# Exploring an antibody interface with a Bacteroidota PLAT domain-containing protein

The surface covered by this binder consisted of several β-strands, their neighboring loops and the end of a helix. It belonged to a PLAT domain-containing protein from Bacteroidota, and the binder was an antibody Fv with a heavy chain (HC) and a light chain (LC).

Target sequence: MQELNDLELSLLEGLTAKYPQLQSHILFLKVSERKATGEGLDVTLEYVVFNNEFDDTNALFSNGENIEIKGLKEGLSYVIDVTMGQITSIEFSTYKEKWDGKLTDFKILKAE

Starting binder: VH: QVQLVQSGAEVKKPGASVKVSCKASGYSFLHSPMHWVRQAPGQGLEWMGYIKPPSGLKKYNEKFRGKATMTSDTSASTAYMELSSLRSDDTAVYYCARMNRIDTDSSYWGQGTTVTVSS VL: DIVMTQSPSTLSASVGDRVTITCKASQDVNNWLAWYQQKPGKAPKLLISDASTLQSGVPSRFSGSGSGTEFTLTISSLQPDDFATYFCQQHQNTPYTFGQGTKLEIK

This is the structural model for those sequences.
């Protein structure tokens, strides 16, 4: 299991602004896999030692921020999957560009 | 200019299926969730679910689980909704829409696709 | 599911009137509420997002207020173009339910 990186943490904080009940979940999340898909990156999340009940929250969340990455002309979009109160994944997608899936030299552009 | 253009009206018999298409103009538009909403004759609006291209991640309203199947084709900038085992109470206008964001494109709706199910 | 209840179901009014439509949620939806206008044979049009944020191109006579479980749409001086059906929708949690609608008719 790997730790959440700064980008993943920043996006999850955006999620918890809309769903404050999920804020306590972040300390218990680890990354089980980061899988590059050629034009995206699929980040699978797992809970470690989480003993609270999950609510019925279901969402595919994005605040609409664009993520600039060195080497991509259009940057990245993202979505966070919440299923029955569990934060299950973060999916990053390019705009039809090839990408190695490395989250380095990024800048988050504010959504308005 | 952002546009959502849906496939034409369909008349079906009970037990058949129908696949409604929604083609998006607007390159970045396919990386936002695409919603499906129905409106039965003389009735209000019902949210059916949404799908996020390109992965096809989706959430359904439980009411339509097993009835509706949402898919997308990012190369064609098109979302699809298939309704199976049609009954007369599936008669409605079906809209695709983009409606969960205030900071980008304003809410954009397809023109609607009328599906009529009659024996 | 979060039930959205609008009142009134039908409202008769004259040009120049001030009208108010209310929407109640069965659970707290914070400010995650939108208002739509729909004319016959047309798709809905977003008027207001996040309870009170007026959308671009929507006349300033439209306003929204409220938070939590109770919300209002106000038209300060009704115009001929405003006769339509109005819906609220919550975006707090799926299914993103709509109110049953309020038909605004000319008196």
């Amino acid at each position: 299991m790997q730790e959440l990186n700064d980008l993943e943490l920043s996006l999850l904080e955006g999620l918890t602004a809309k769903y404050p009940q999920l804020q306590s979940h972040i300390l218990f999340l680890k990354v089980s896999e980061r899988k590059a898909t050629g034009e995206g990156l699929d980040v699978t999340l797992e809970y470690v030692v989480f003993n609270n009940e999950f609510d019925d929250t279901n969402a595919l969340f994005s605040n609409g921020e664009n993520i600039e990455i060195k080497g991509l002309k259009e940057g990245l979009s993202y979505v966070i999957d919440v299923t029955m109160g569990q934060i299950t994944s973060i999916e990053f997608s390019t705009y039809k560009e090839k990408w190695d899936g490395k989250l380095t030299d990024f800048k988050i552009l504010k959504a308005e | 200019q952002v546009q959502l253009v849906q496939s034409g009206a369909e008349v079906k018999k009970p037990g058949a299926s129908v696949k409604v298409s929604c083609k998006a103009s607007g390159y970045s538009f396919l990386h936002s969730p695409m919603h499906w909403v129905r409106q039965a004759p003389g009735q209000g609006l019902e949210w059916m679910g949404y799908i996020k291209p390109p992965s096809g991640l989706k959430k359904y309203n439980e009411k339509f689980r097993g009835k509706a199947t949402m898919t997308s084709d990012t190369s064609a900038s098109t979302a699809y909704m298939e309704l199976s085992s049609l009954r007369s109470d599936d008669t409605a206008v079906y809209y695709c829409a983009r409606m969960n964001r205030i900071d980008t494109d304003s809410s954009y709706w397809g023109q609607g696709t009328t599906v009529t199910v009659s024996s | 599911d979060i039930v959205m209840t609008q009142s009134p179901s039908t409202l008769s009014a004259s040009v120049g009137d001030r009208v108010t439509i209310t929407c109640k949620a069965s659970q707290d939806v914070n400010n995650w509420l939108a208002w739509y206008q729909q004319k016959p044979g047309k798709a809905p049009k977003l008027l207001i997002s996040d309870a009170s944020t007026l959308q671009s191109g929507v006349p300033s006579r439209f306003s929204g207020s409220g938070s939590g479980t109770e919300f209002t749409l106000t038209i300060s001086s009704l115009q001929p173009d405003d006769f339509a059906t109005y819906f609220c929708q919550q975006h707090q949690n799926t299914p993103y339910t709509f109110g049953q609608g309020t038909k605004l008719e000319i008196k």

All structures and binding outcomes here were computed predictions, not laboratory measurements. Residues were numbered sequentially along each chain, without an antibody numbering scheme.

At the start, CDR-H2 lay across the strands, CDR-H1 reached target Tyr95, and the LC met target Lys18, Tyr19 and the Asp56–Asn58 loop. Each trial mutated the best design so far, called the incumbent, and was compared with it.

## 1. HC p.Leu57Lys and LC p.Thr94Val

In this variant, predicted recognition of the target was better. HC Leu57, in CDR-H2, had rested against target Leu60 and Glu91, whereas lysine lay against Asp81. A positive charge plausibly suited this acidic neighborhood. In CDR-L3, valine still touched target Asn58 but lacked threonine's hydroxyl for bonding to its backbone. Neither mutation could be credited alone, and both entered the new incumbent.

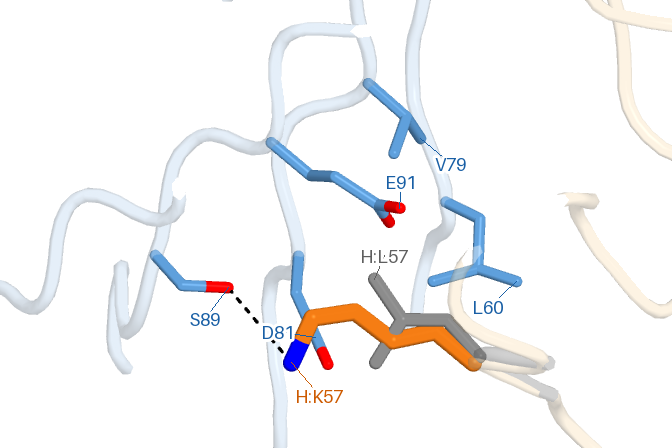
HC p.Leu57Lys, with the old side chain in gray, the new one in orange, and target Leu60, Val79, Asp81, Ser89 and Glu91 in blue. The close-ups each come from a single predicted structure, whose polar contacts are dashed; the description keeps to bonds found in a majority of the models.

## 2. HC p.Lys57Ile

Our calculations indicated that this mutation strongly disfavored complex formation. No reliable pose emerged to show what replaced lysine's contact with target Asp81. Lost charge may have contributed, but leucine had been tolerated here, so isoleucine's branching near the backbone may also have fitted poorly. The incumbent kept lysine.

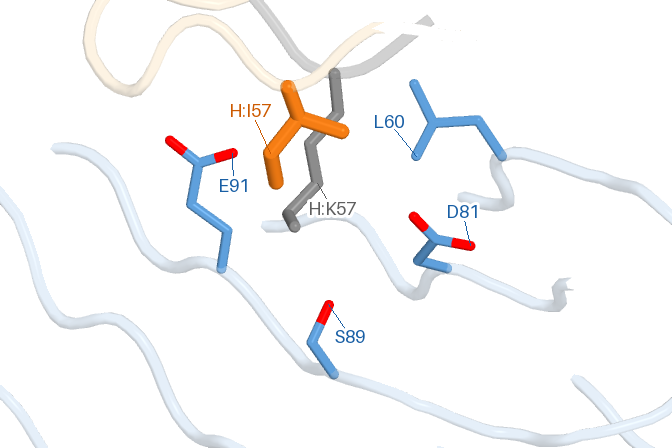
HC p.Lys57Ile with target Leu60, Asp81, Ser89 and Glu91.

## 3. HC p.Leu30Gln

For this binder, the mutation was predicted to be roughly binding-neutral. The backbone of HC Leu30, in CDR-H1, had hydrogen-bonded to target Ser77, while glutamine bonded to the backbone of target Thr94. This appeared to be an even trade, and leucine stayed.

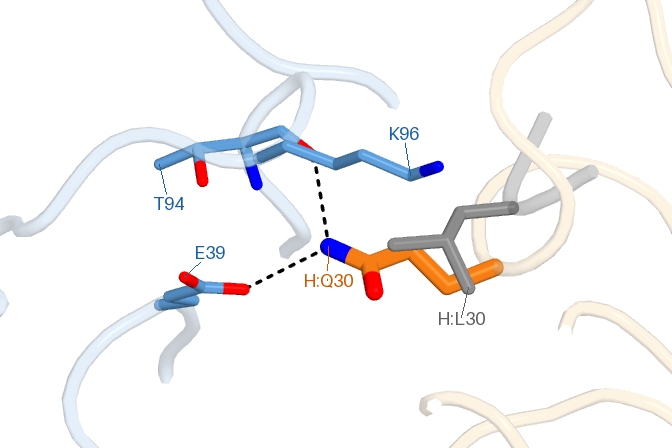
HC p.Leu30Gln with target Glu39, Thr94 and Lys96, the old binder superimposed on the new pose.

## 4. HC p.Tyr50Val

In this binder, the mutation boosted predicted binding. HC Tyr50, in CDR-H2, had touched target Leu60 and hydrogen-bonded to its backbone; valine kept only the nonpolar contact. New hydrogen bonds appeared elsewhere, from HC Lys52 to target Ser77, HC Lys59 to target Asn58, and LC Asn93 to the backbone of target Asp56. The smaller side chain may have let its neighbors settle into better positions, outweighing the lost bond. Valine joined the incumbent.

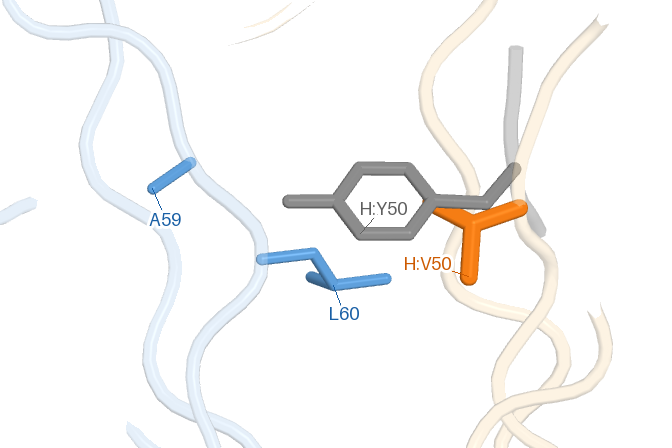
HC p.Tyr50Val with target Ala59 and Leu60.

## 5. LC p.Trp32Phe

In this variant, modelled recognition of the target was poorer. Both rings at this CDR-L1 position lay against target Lys18, but tryptophan's larger, more electron-rich face generally makes a better partner for lysine. HC contacts also shifted: Lys52 switched its hydrogen bond from target Ser77 to Ser93, and HC Lys57 left target Leu60. Either effect could have mattered, and tryptophan was retained.

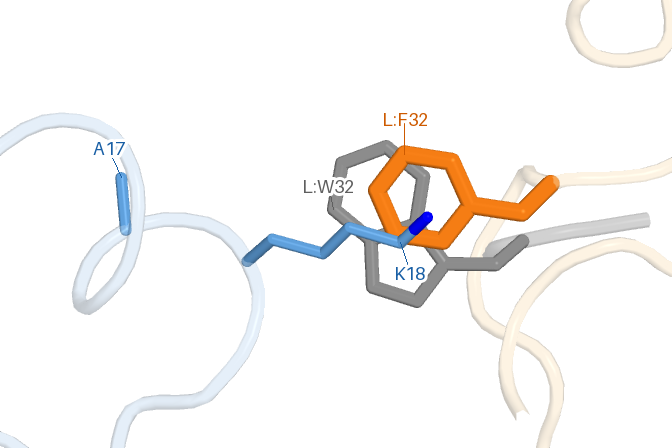
LC p.Trp32Phe with target Ala17 and Lys18.

## 6. HC p.Lys57Asp and HC p.Lys59Glu

Our calculations indicated that this pair strongly disfavored complex formation. In the incumbent, HC Lys57 by now formed salt bridges with target Asp81 and Glu91. Its CDR-H2 neighbor Lys59 also paired with Asp81 and hydrogen-bonded to target Asn58, Thr83 and the Val82 backbone. The variant could not be placed with confidence. Repulsion between the new carboxylates and the acidic strands was a likely cause, though each mutation's share remained unknown. Both were discarded.

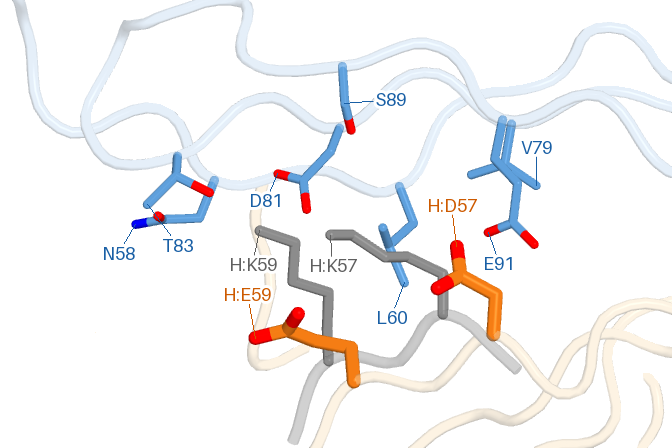
HC p.Lys57Asp and HC p.Lys59Glu with target Asn58, Leu60, Asp81, Thr83 and Glu91.

## 7. HC p.Lys52Met and HC p.Lys59Asn

For this binder, the pair greatly hindered predicted binding. Methionine at CDR-H2 position 52 preserved contact with target Val79 but lost the hydrogen bond to Ser77. HC Asn59 touched only target Leu60, giving up lysine's salt bridge and hydrogen bonds. A short, neutral amide probably could not sustain that network, although this trial did not separate the mutations. The incumbent stood.

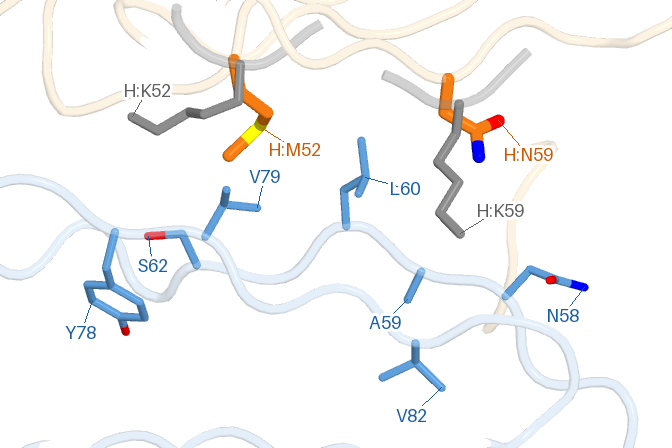
HC p.Lys52Met and HC p.Lys59Asn with target Asn58, Ala59, Leu60, Val79 and Val82.

## 8. HC p.Pro54Leu and HC p.Asp103Tyr

In this binder, these mutations sharply reduced computed binding. HC Pro54, in CDR-H2, had rested on target Ser93, while HC Asp103, in CDR-H3, only grazed target Lys110. The variant gave no dependable pose, so contacts could not explain the result. Removing proline may have loosened its loop, or tyrosine may have been too bulky. Neither mutation was kept.

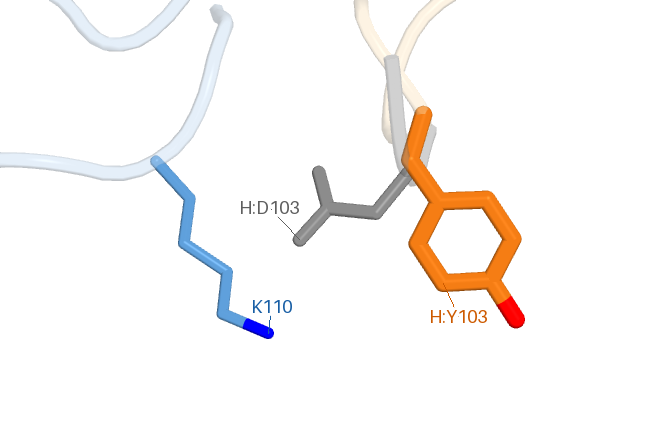
HC p.Asp103Tyr with target Lys110, the variant superimposed on the earlier design's pose.

## 9. HC p.Lys59Trp

In this variant, predicted recognition of the target was far poorer, and no convincing bound arrangement emerged. This time position 59 had changed alone. Lysine had offered a flexible stem to target Ala59 and Leu60 and a charged tip to Asp81 and nearby oxygen atoms. A rigid, neutral ring presumably could not do both jobs. Lysine remained.

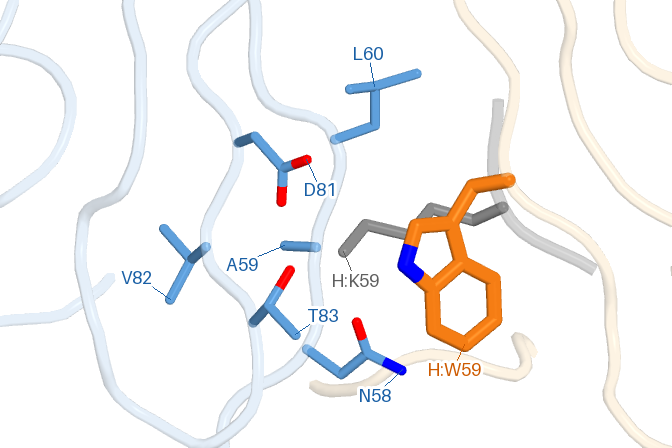
HC p.Lys59Trp with target Asn58, Ala59, Leu60, Asp81, Val82 and Thr83, the variant superimposed on the earlier design's pose.

## 10. HC p.Lys52Tyr

Our calculations indicated that this mutation strongly favored complex formation. Lysine had hydrogen-bonded to target Ser77 and touched Val79. Tyrosine did both, and also lay against target Tyr78 and Ser93 and hydrogen-bonded to the latter. A broad ring ending in a hydroxyl seemed well matched to a nonpolar patch bordered by serines. Nearby, HC Tyr27 gained contact with target Lys96 and HC His31 with target Ser93. This variant became the incumbent.

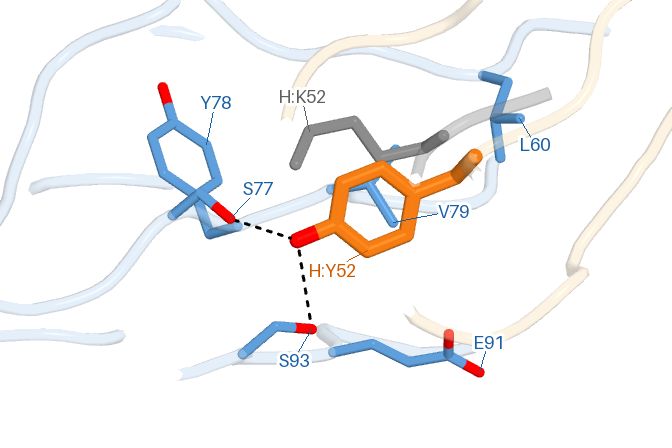
HC p.Lys52Tyr with target Ser77, Tyr78, Val79 and Ser93.

## 11. HC p.Tyr27Phe and HC p.Ser55Arg

For this binder, the pair hindered modelled binding. HC Tyr27, in CDR-H1, had hydrogen-bonded to target Glu74 and leaned on Tyr95 and Lys96; phenylalanine, lacking the hydroxyl, made no lasting contact. In CDR-H2, arginine gave up serine's hydrogen bond to target Glu91 but formed a salt bridge with Asp42 and a bond to the Phe92 backbone. HC Tyr52 also lost its bond to target Ser93. The new contacts apparently did not repay the losses, though either mutation could have been responsible. Both were dropped.

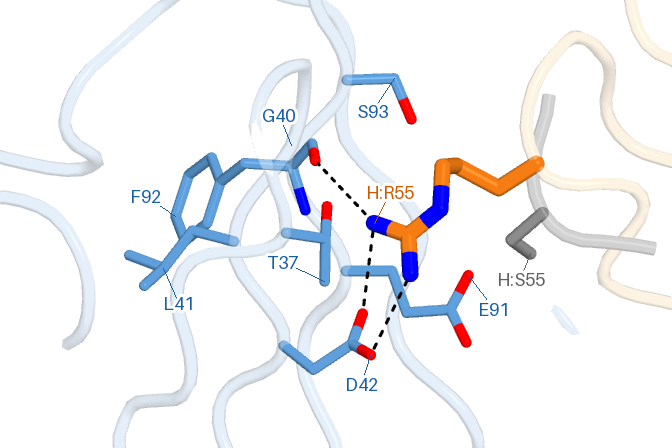
HC p.Ser55Arg with target Thr37, Asp42, Glu91, Phe92 and Ser93.

## 12. LC p.Trp32Asp and LC p.Tyr96Val

In this binder, these mutations reduced predicted binding. LC Trp32 had covered target Lys18 and hydrogen-bonded to its backbone, whereas aspartate scarcely reached it despite the complementary charge. In CDR-L3, valine lost tyrosine's glancing contacts with target Asn58, Ala59 and Leu60. Loss of aromatic surface at either site was a plausible explanation. The incumbent was unchanged.

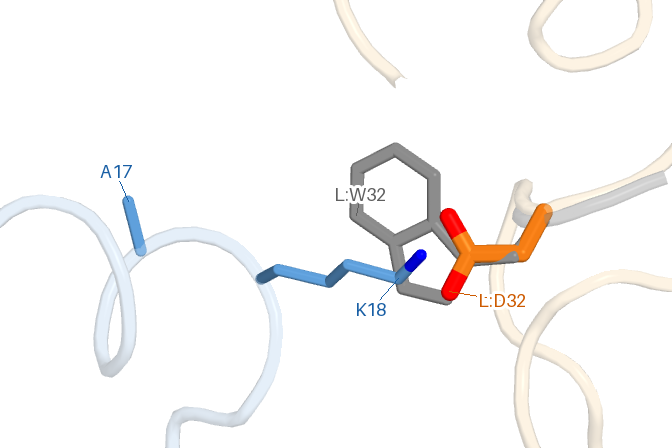
LC p.Trp32Asp with target Ala17 and Lys18.

## 13. HC p.Asn100Pro

In this variant, computed recognition of the target was essentially intact. Neither residue at this CDR-H3 position engaged the target consistently. With proline, HC Arg101 and Ile102 reached target Asn63, but HC Tyr27 lost contact with target Lys96, and HC Lys59 no longer rested against target Asn58. Gains and losses may have cancelled, and asparagine stayed.

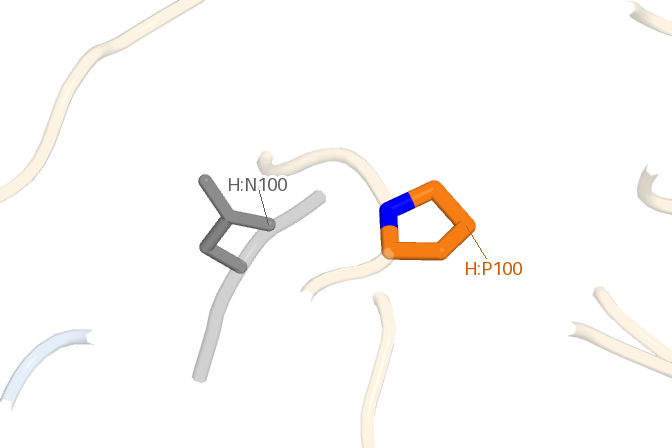
HC p.Asn100Pro, with the old binder superimposed on the new pose and no target residue near enough to draw.

## 14. LC p.Trp32Tyr and LC p.Asn93Thr

Our calculations indicated that this pair disfavored complex formation. Tyrosine left tryptophan's partner, target Lys18, for Tyr19, Pro20 and Gln21. In CDR-L3, Asn93 had hydrogen-bonded to the target backbone at Asp56 and Asn58, but the shorter threonine bonded only at Asp56. Farther away, HC His31 lost its bond to target Ser77. Any of these changes might have contributed, and neither mutation was carried forward.

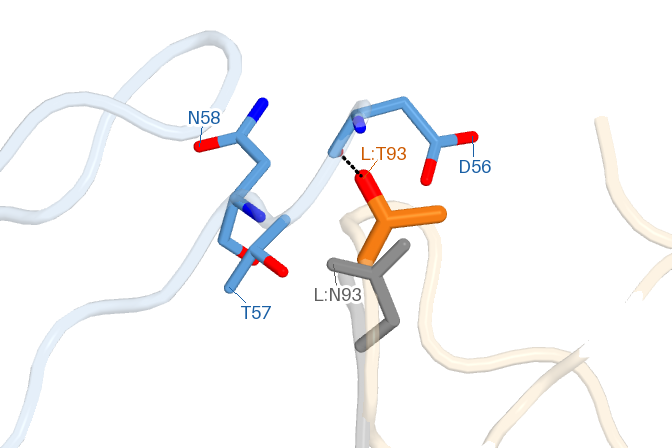
LC p.Asn93Thr with target Asp56, Thr57 and Asn58.

## 15. HC p.Tyr52Met

For this binder, the mutation hindered predicted binding. Of tyrosine's partners, methionine retained only target Val79, and HC His31 also lost its bond to target Ser77. Nonpolar contact alone seemed insufficient to replace the ring and hydroxyl. The penalty was milder than in trial 7, suggesting that losing HC Lys59 had mattered there, although the backgrounds differed. Tyrosine stayed.

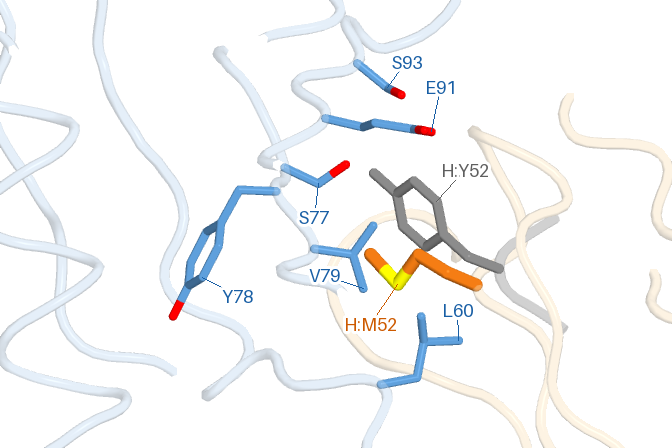
HC p.Tyr52Met with target Ser77, Tyr78, Val79 and Ser93.

## 16. HC p.Tyr52Glu

In this binder, the mutation greatly reduced modelled binding. Like methionine, glutamate touched only target Val79 and lost the hydrogen bonds to Ser77 and Ser93. Its larger penalty may have reflected the cost of placing a negative charge against a nonpolar residue and near target Glu91. The incumbent was retained.

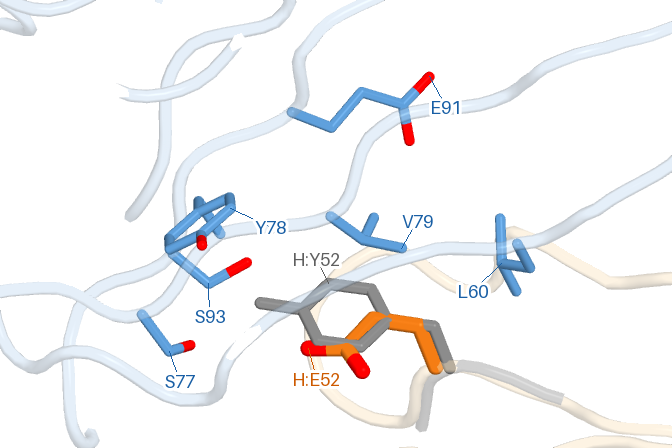
HC p.Tyr52Glu with target Ser77, Val79, Glu91 and Ser93.

## 17. HC p.Pro54Gln and HC p.Lys57Tyr

In this variant, predicted recognition of the target was far poorer. The mutations removed the proline resting on target Ser93 and the lysine bridging target Asp81 and Glu91, and no trustworthy pose remained. Altered loop shape, lost charge or both could have been responsible. Neither mutation was adopted.

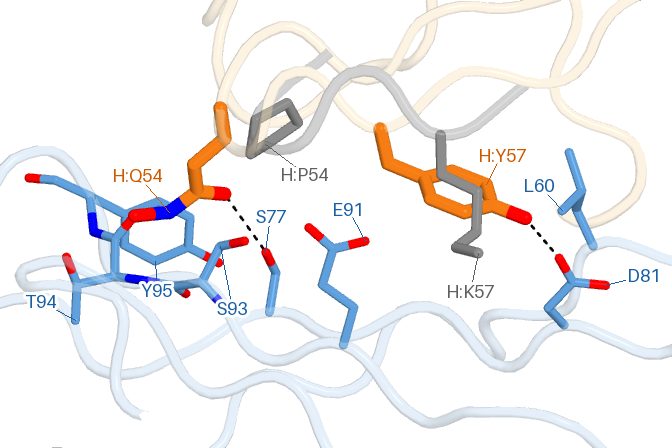
HC p.Pro54Gln and HC p.Lys57Tyr with target Leu60, Asp81, Glu91 and Ser93.

## The final design and the target's preferences

The best design was the incumbent from trial 10, carrying HC p.Tyr50Val, HC p.Lys52Tyr, HC p.Leu57Lys and LC p.Thr94Val. Its predicted binding was far better than that of the starting design, and its interface was modelled with confidence.

Final binder: VH: QVQLVQSGAEVKKPGASVKVSCKASGYSFLHSPMHWVRQAPGQGLEWMGVIYPPSGKKKYNEKFRGKATMTSDTSASTAYMELSSLRSDDTAVYYCARMNRIDTDSSYWGQGTTVTVSS VL: DIVMTQSPSTLSASVGDRVTITCKASQDVNNWLAWYQQKPGKAPKLLISDASTLQSGVPSRFSGSGSGTEFTLTISSLQPDDFATYFCQQHQNVPYTFGQGTKLEIK

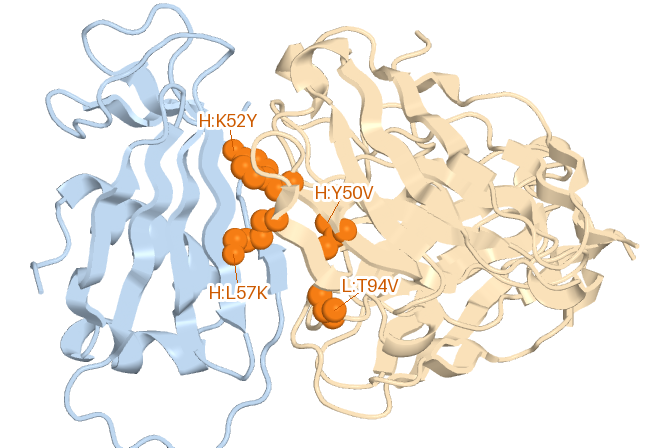
The whole final complex, with the target in pale blue, the binder in pale orange and the side chains that differ from the start as orange spheres.

The predictions favored an interface centered on CDR-H2. Long, positive side chains at HC 57 and 59 suited the acidic patch of target Asp81 and Glu91. Tyrosine at HC 52 supplied a ring for target Val79 and a hydroxyl for Ser77 and Ser93, while a compact valine at HC 50 suited target Leu60. At the helix, tryptophan was the preferred LC 32 partner for target Lys18.

Other positions were varied only in pairs, so their roles were less certain. The favored design held the target's Asp56–Asn58 loop with LC Asn93 and Val94, kept HC Pro54 against target Ser93, and offered the hydroxyls of HC Tyr27 and Ser55 to target Glu74 and Glu91, respectively.

The predictions argued against acidic residues facing the strands, neutral replacements for HC Lys57 or Lys59, and smaller side chains at HC 52 or LC 32.